Client: A phenylalanine on a helix, flanked by both greasy and charged neighbours, marks the site on my target, an SCP2 domain-containing protein from Brachyspira.

The target reads: MQISNQEKEELLNRKYKETKENIKVKISNILTGIENINIEITPFDIIVKIKDEIIIRASLDIHKKISIKYSYEKIYLTDNIDDVKFDLYRNIFNAFDLLRKDNIKNKVSKILEEDIFIFHDFIFDTLAA

My starting antibody Fv reads: VH: QVQLVQSGAEVKKPGSSVKVSCKASGYTFSKSFMHWVRQAPGQGLEWIGYILPAYGRIEYNQKFKDKATITADESTNTAYMELSSLRSEDTAVYYCARRRRGVLYWGQGTLVTVSS VL: DIQMTQSPSTLSASVGDRVTITCSASSSVSYVHWYQQKPGKAPKLLIYTTSNLHSGVPARFSGSGSGTEFTLTISSLQPDDFATYYCHQVYGGRSTFGQGTKVEVK

Predicted structure:
């Protein structure tokens, strides 16, 4: 059954928005008390941010292998803490403390691993239809 | 330019305490990480903990959380590490180290000797 | 915390030898740093971020690795290189050192 190009665009846009919000809710429920969690998503990446700072990147390569990178080092590379970003850095430290716990980290990893596959397959199945 | 100058060697009896100081200059002390590392005679390096003075953020190696207390005085740009209930196995050189871009830059070390 | 294991613990070598020291992490790390320490002295930074030589470090030193396995290589050992070497990792602000590798004269 063929889908028009307009229908494909509408399905993809809706899926993009729904997937971002669903991941944001799931991650926010696990990282309790962490404000300003944002999700960026592509067919190959899920990026978890606090405001504009990346804290987690899940990536799917061309062979469908998943890698998840936790950006624990970025805040510790700062030579001086900027006063304008004081509350942001406290929020990142708090997220970091949570993600240090294996049960928390494993729950987050599982969500990102499952959802990147689901989103990737939906996008490419829709494009092929 | 950046200097970390530690207090002098200490000889202590078992059961007492010692407070090692580390005076920093040449950078913004309160907004930078200061680490403490120990080295027992003939042994390797062991990380004790760090302080980030501006946040009052302190983390300890679990091994040392009941032994060491890390503090800082922002008015004098000085970090402190206090060791309590000293035992002979606490004999070591204690280093402060400033972290810059993930790497450590070390003070000269303070020998603490615990003997009867 | 991530554990760092160095191999060998002690290495006997002659001037001119190629020396390789290995550091293994208990779980994947992004990079390691290497320090050189001589008796009675504080450690000195040798290599940062796995493969970058610190200012003033001779070109005979090199570092490589990724994931859980990292190496320090001295291509042609010189008399000044007899020392103890430590790998260092930072994960979540927390530091771990390898137990050290003493390079001593044969």
């Amino acid at each position: 059954m063929q889908i028009s190009n307009q229908e494909k665009e509408e399905l993809l846009n809706r899926k993009y928005k729904e997937t971002k919000e669903n991941i944001k809710v799931k991650i926010s429920n696990i990282l309790t008390g962490i404000e300003n969690i944002n999700i960026e998503i592509t067919p190959f990446d899920i990026i978890v941010k606090i405001k504009d700072e990346i804290i987690i990147r899940a990536s799917l390569d061309i062979h469908k292998k998943i890698s998840i990178k936790y950006s624990y080092e970025k805040i510790y590379l700062t030579d001086n803490i900027d006063d304008v970003k004081f509350d942001l850095y406290r929020n990142i430290f708090n997220a970091f403390d949570l993600l240090r716990k294996d049960n928390i980290k494993n729950k987050v990893s599982k969500i990102l691993e499952e959802d990147i596959f689901i989103f990737h397959d939906f996008i490419f199945d829709t494009l092929a239809a | 330019q950046v200097q970390l100058v530690q207090s002098g060697a200490e000889v202590k009896k078992p059961g007492s305490s010692v407070k090692v100081s580390c005076k920093a200059s040449g950078y913004t002390f309160s907004k930078s990480f200061m680490h403490w590392v120990r080295q027992a005679p003939g042994q390797g390096l062991e990380w004790i903990g760090y302080i980030l003075p501006a946040y009052g953020r302190i983390e300890y190696n679990q091994k040392f959380k009941d032994k060491a207390t890390i503090t800082a005085d922002e008015s004098t740009n000085t970090a402190y590490m206090e060791l309590s209930s000293l035992r002979s196995e606490d004999t070591a050189v204690y280093y402060c180290a400033r972290r810059r871009r993930g790497v450590l830059y070390w003070g000269q070390g303070t020998l603490v000797t615990v003997s009867s | 915390d991530i554990q760092m294991t160095q191999s060998p613990s002690t290495l006997s070598a002659s001037v001119g030898d190629r020396v390789t020291i290995t550091c293994s992490a208990s779980s994947s790390v992004s990079y390691v740093h290497w320090y050189q320490q001589k008796p009675g002295k504080a450690p000195k930074l040798l290599i940062y971020t796995t493969s970058n030589l610190h200012s003033g470090v001779p070109a005979r030193f090199s570092g490589s690795g990724s994931g859980t396995e990292f190496t320090l290589t001295i291509s042609s050992l010189q008399p000044d290189d007899f020392a103890t070497y430590y790998c260092h990792q930072v994960y979540g602000g927390r530091s771990t050192f390898g137990q050290g590798t003493k390079v001593e004269v044969k």

Consultant: Every structure and outcome here is computed, and none is measured. Antibody residues carry HC or LC for heavy or light chain, numbered sequentially along each. Unprefixed residues are the target's.

Client: The first step is HC Y55A. The tyrosine rests against Ile81, Phe86, Arg90 and Phe93 and hydrogen-bonds to the Phe86 backbone. Is the replacement harmful or helpful?

Consultant: Harmful, by prediction. No reliable pose emerges, probably because alanine can neither fill that largely hydrophobic patch nor supply the hydroxyl.

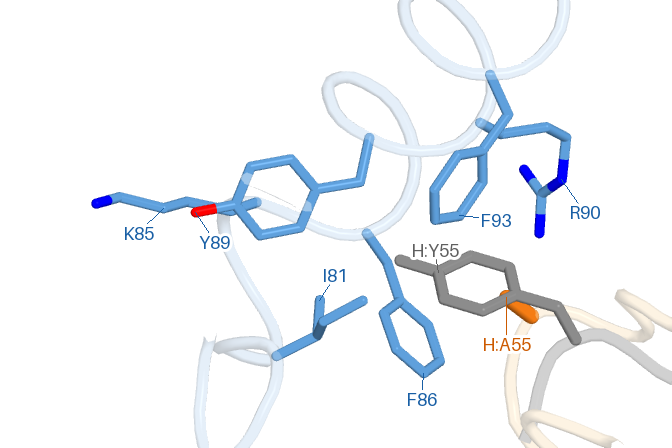
HC Y55A beside Ile81, Phe86, Arg90 and Phe93, with the old side chain gray, the new one orange and target residues blue. Throughout, dashed lines are the polar contacts of just the one model drawn; the text follows the consensus of the predictions, so the two can differ.

Client: HC Thr28 grazes Asn80, and HC Arg98 grazes Asp79. Would ordering HC T28L with HC R98G give me a better binder?

Consultant: No, a worse one is predicted, with uncertain placement. Such faint contacts explain little, though glycine may loosen the base of CDR-H3.

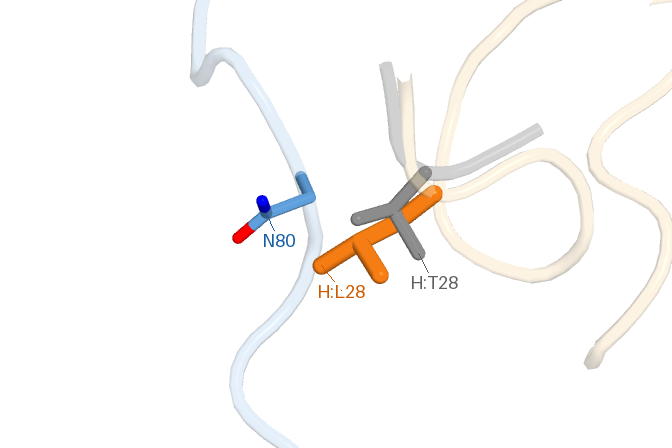
HC T28L next to Asn80.

Client: Take HC T28Y, K31W and S32T. Besides that threonine's brush with Asn80, the lysine bonds to Ile81 backbone to backbone and pairs with Asp83, while the serine hydrogen-bonds to Asp79 and Asn80. Does this variant lose affinity?

Consultant: Yes, predicted affinity falls sharply, and no dependable pose remains. Bulkier residues may fit this polar target loop badly, but their effects can't be separated.

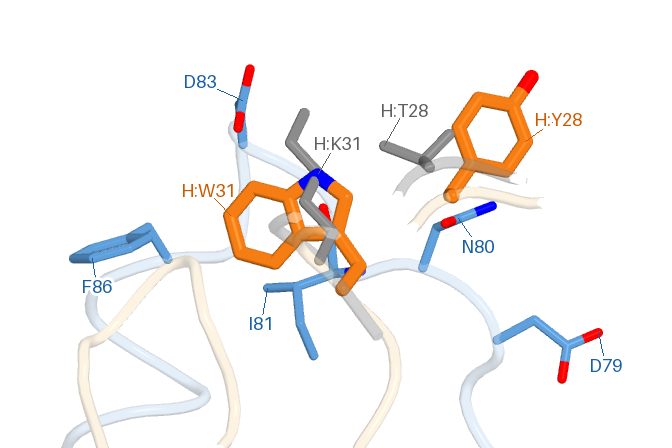
HC K31W and T28Y, laid onto the template's pose near Asn80, Ile81 and Asp83.

Client: Are HC R98Q, HC V103L and LC Y91H together harmful or helpful? The arginine skims Asp79, the valine has no steady contact, and the tyrosine skims Tyr72, Glu73, Phe96 and Lys105.

Consultant: Helpful in the model, so this becomes the template. HC Gln98 grazes Asp79, LC His91 grazes Glu73, and HC Leu103 still lacks a steady partner. Elsewhere LC Thr49 meets Leu77, and HC Arg101 loses its Asp79 salt bridge. The loops may settle differently, but the contacts don't clearly explain the gain.

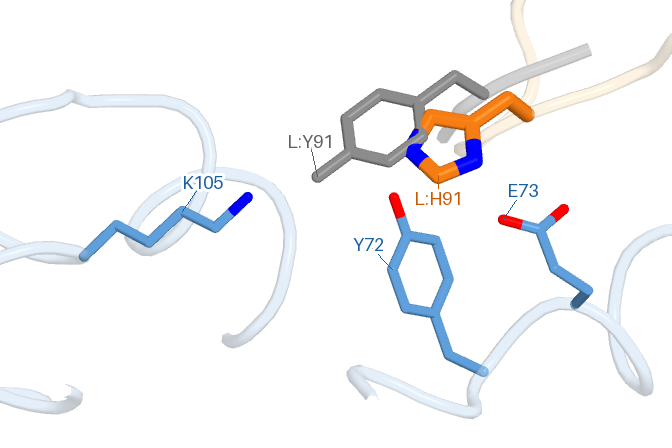
LC Y91H with Tyr72, Glu73 and Lys105.

Client: HC Arg100 lies against Asp79, LC His91 grazes Glu73, and the LC Gly92 backbone bonds to Glu73 and the target's Arg100. Would HC R100V with LC H91R and G92F give me a better binder?

Consultant: No, a far worse one is expected. LC Phe92 reaches Phe96 but drops the Glu73 bond, LC Arg91 only brushes Glu73, and HC Val100 hardly reaches Asp79. LC Thr49 also leaves Leu77. The added packing apparently fails to repay these losses.

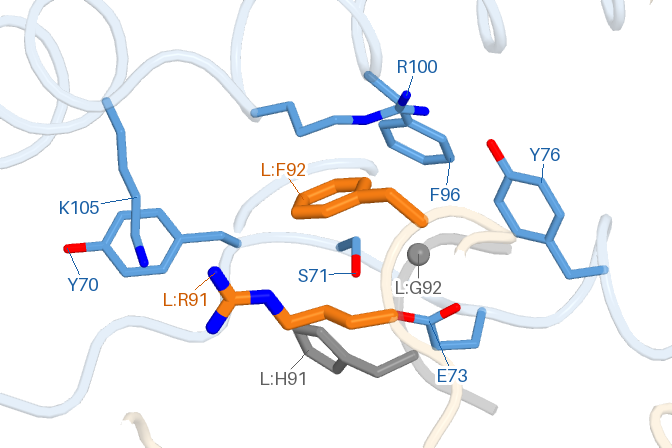
LC G92F and H91R near the target's Glu73, Phe96 and Arg100.

Client: Does HC K31N alone lose affinity? The lysine has its Ile81 backbone bond and Asp83 salt bridge.

Consultant: Yes, much of the computed affinity is lost. Asparagine keeps the backbone bond and hydrogen-bonds to Asp83, while HC Tyr55 loses its bond to Phe86. Despite new contacts elsewhere, a neutral amide seems a poor substitute for the charge pair.

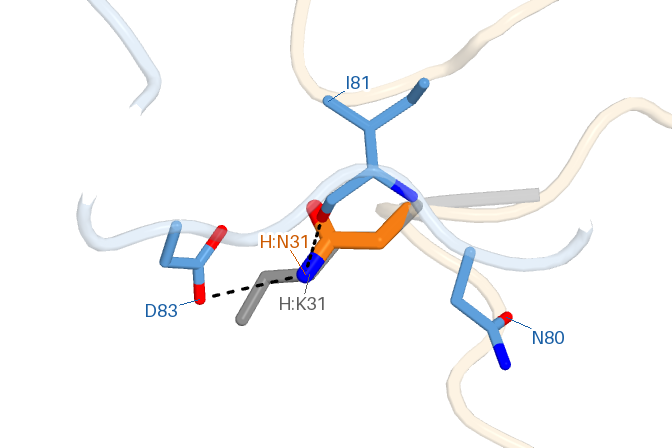
HC K31N alongside Asn80, Ile81 and Asp83.

Client: HC Ala54 touches Phe86, and HC Arg100 touches Asp79. Is HC A54I with HC R100N harmful or helpful?

Consultant: Helpful, the predictions say, and both enter the template. HC Ile54 contacts Ile81 and Phe86, HC Asn100 meets Tyr76, and the backbones of HC Asn100 and HC Arg101 bond to Asp79. Fuller hydrophobic packing, a better seated CDR-H3, or both could account for it.

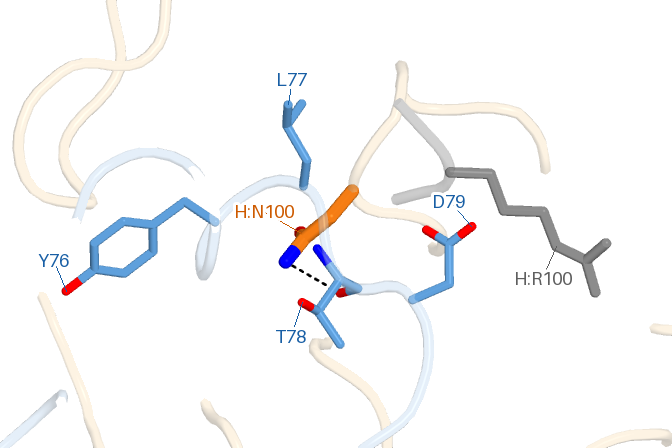
HC R100N beside Tyr76, Leu77, Thr78 and Asp79.

Client: HC Ser32 hydrogen-bonds to Asn80 and the Asp79 backbone. Would ordering HC S32V improve on what I have?

Consultant: No, it is modelled as a worse binder. Valine leans on Asn80 without those bonds, and HC Arg99 and HC Asn100 lose contacts with Asp79. The small hydroxyl probably helps hold this target loop against CDR-H3.

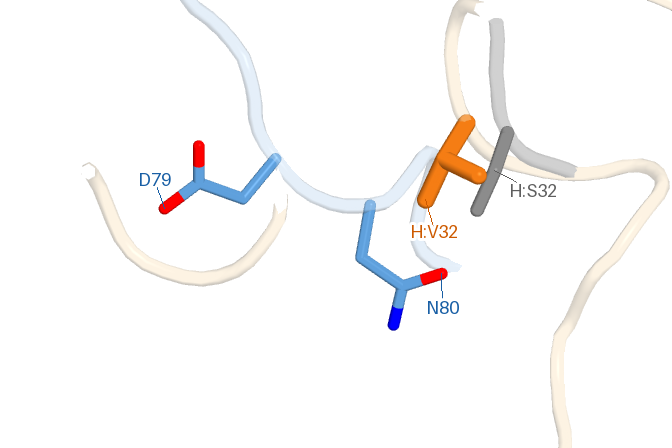
HC S32V with Asp79 and Asn80.

Client: Does combining HC F33L, Q98R and N100Y lose affinity? The phenylalanine and asparagine both touch Tyr76, the asparagine's backbone bonds to Asp79, and the glutamine has no lasting contact.

Consultant: Yes, a large loss is predicted, with no trustworthy pose. Changing both neighbours of Tyr76 may spoil the fit around its ring, though no single replacement can be blamed.

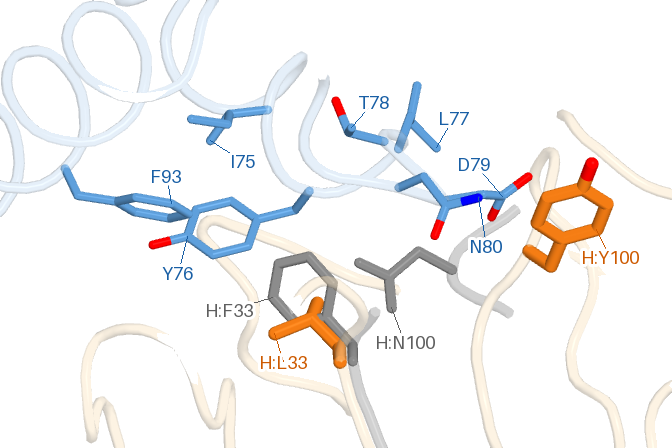
HC N100Y and F33L, overlaid on the template's pose near Tyr76, Asp79 and Phe93.

Client: HC Lys31 pairs with Asp83, and LC Ser30 grazes Glu73. HC Arg57 bonds to Tyr76, lies on Phe93 and pairs with Asp97, close to the target's Arg100. Are HC K31Y, HC R57E and LC S30E harmful or helpful?

Consultant: Very harmful, as computed, and the docking is unresolved. Charge is a plausible cause: the salt bridges to both aspartates are given up, and the new glutamates would face Asp97 and Glu73.

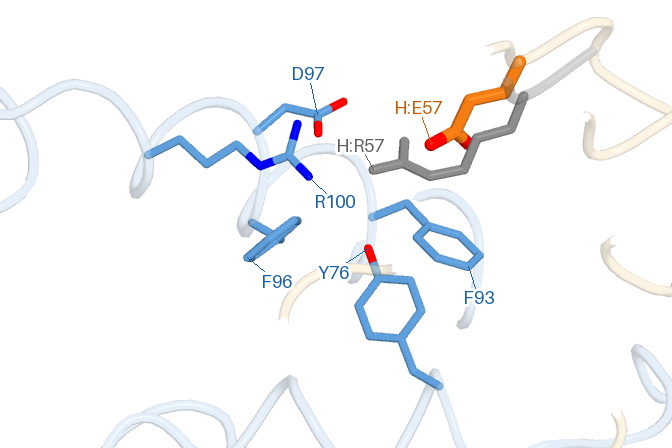
HC R57E, placed on the template's pose by the target's Tyr76, Phe93, Asp97 and Arg100.

Client: LC Gly92 bonds through its backbone to Glu73 and the target's Arg100. Would ordering LC G92D give me a better binder?

Consultant: Yes, a better predicted binder, and the new template. Aspartate retains those bonds and adds a salt bridge to that arginine, the likely source of the gain.

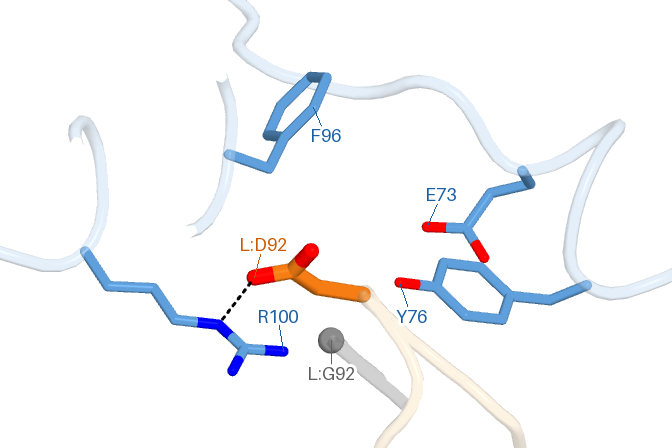
LC G92D among the target's Glu73, Tyr76, Phe96 and Arg100.

Client: HC Leu52 nestles against Ile81 and Phe93. Does the HC L52Y variant lose affinity?

Consultant: Yes, modelled affinity drops steeply. Tyrosine touches the same residues, and HC Arg101 even gains contacts with Leu77 and Asp79, so the contacts don't explain it. Perhaps the larger, more polar side chain fits this spot poorly.

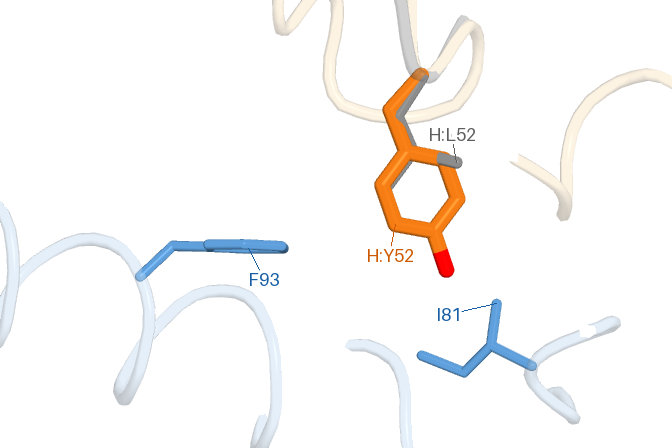
HC L52Y against Ile81 and Phe93.

Client: HC Ile54 sits on Phe86, LC Tyr31 sits on Leu77, and LC Arg94 is near the like-charged target Arg100. Is HC I54T with LC Y31I and R94D harmful or helpful?

Consultant: Strongly harmful in the prediction, which finds no convincing arrangement. Poorer packing at Phe86 and Leu77 could outweigh any relief from repulsion, but this step doesn't isolate the charge reversal.

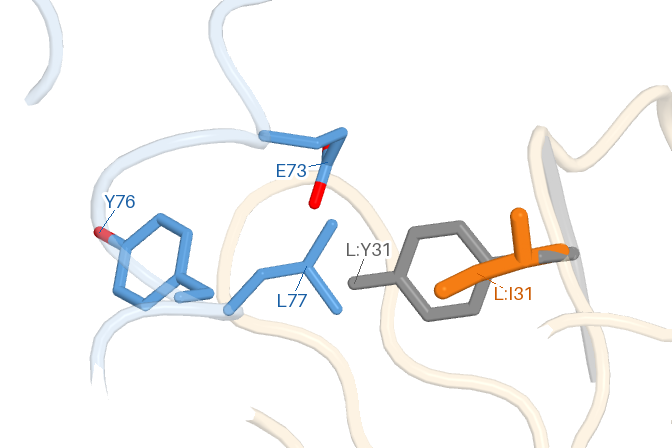
LC Y31I, superimposed on the template's pose near Glu73, Tyr76 and Leu77.

Client: LC Asp92 has its backbone bonds and its salt bridge to the target's Arg100. Would LC D92V give me a better binder?

Consultant: No, weaker binding is expected. Valine touches Tyr72 and Tyr76 but gives up the salt bridge and the Glu73 bond. That suggests charge pairing is worth more here than hydrophobic contact.

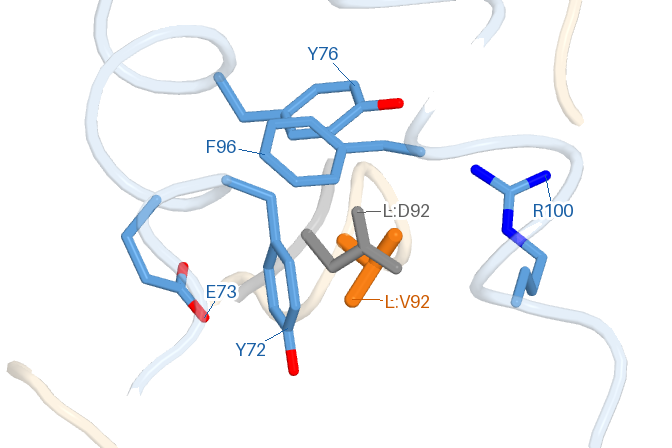
LC D92V with the target's Tyr72, Glu73, Tyr76 and Arg100.

Client: Which design comes out best overall?

Consultant: The template carrying HC A54I, R98Q, R100N and V103L with LC Y91H and G92D. It is predicted to bind far better than the start, with a confidently modelled interface.

Its sequence is: VH: QVQLVQSGAEVKKPGSSVKVSCKASGYTFSKSFMHWVRQAPGQGLEWIGYILPIYGRIEYNQKFKDKATITADESTNTAYMELSSLRSEDTAVYYCAQRNRGLLYWGQGTLVTVSS VL: DIQMTQSPSTLSASVGDRVTITCSASSSVSYVHWYQQKPGKAPKLLIYTTSNLHSGVPARFSGSGSGTEFTLTISSLQPDDFATYYCHQVHDGRSTFGQGTKVEVK

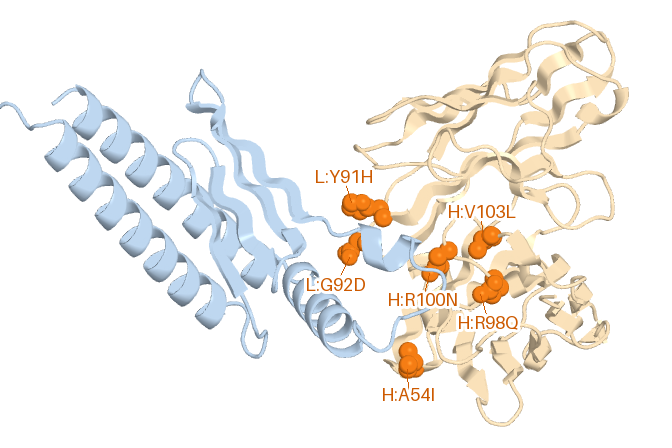
The whole final complex, with the target pale blue, the binder pale orange and side chains that differ from the start as orange spheres.

Client: So what does this target want from a binder?

Consultant: The predictions favor hydrophobic cover over Ile81, Phe86 and Phe93, from HC Tyr55, HC Leu52 and HC Ile54. Nearby, the rings of HC Phe33 and LC Tyr31 meet Tyr76 and Leu77. Around this they favor opposite charges: HC Lys31 for Asp83, HC Arg57 for Asp97, HC Arg99 for Asp79, and LC Asp92 with HC Glu59 for the target's Arg100. The loop around Asp79 suits small hydrogen-bonding residues, HC Ser32 and HC Asn100.

Single replacements support the choices at HC 31, 32, 52 and 55 and LC 92, while the rest lean on grouped changes or contacts alone. The predictions argue against shrinking HC Tyr55 to alanine, enlarging HC Leu52 to tyrosine, neutralizing HC Lys31, or putting greasy side chains at HC 32 or LC 92.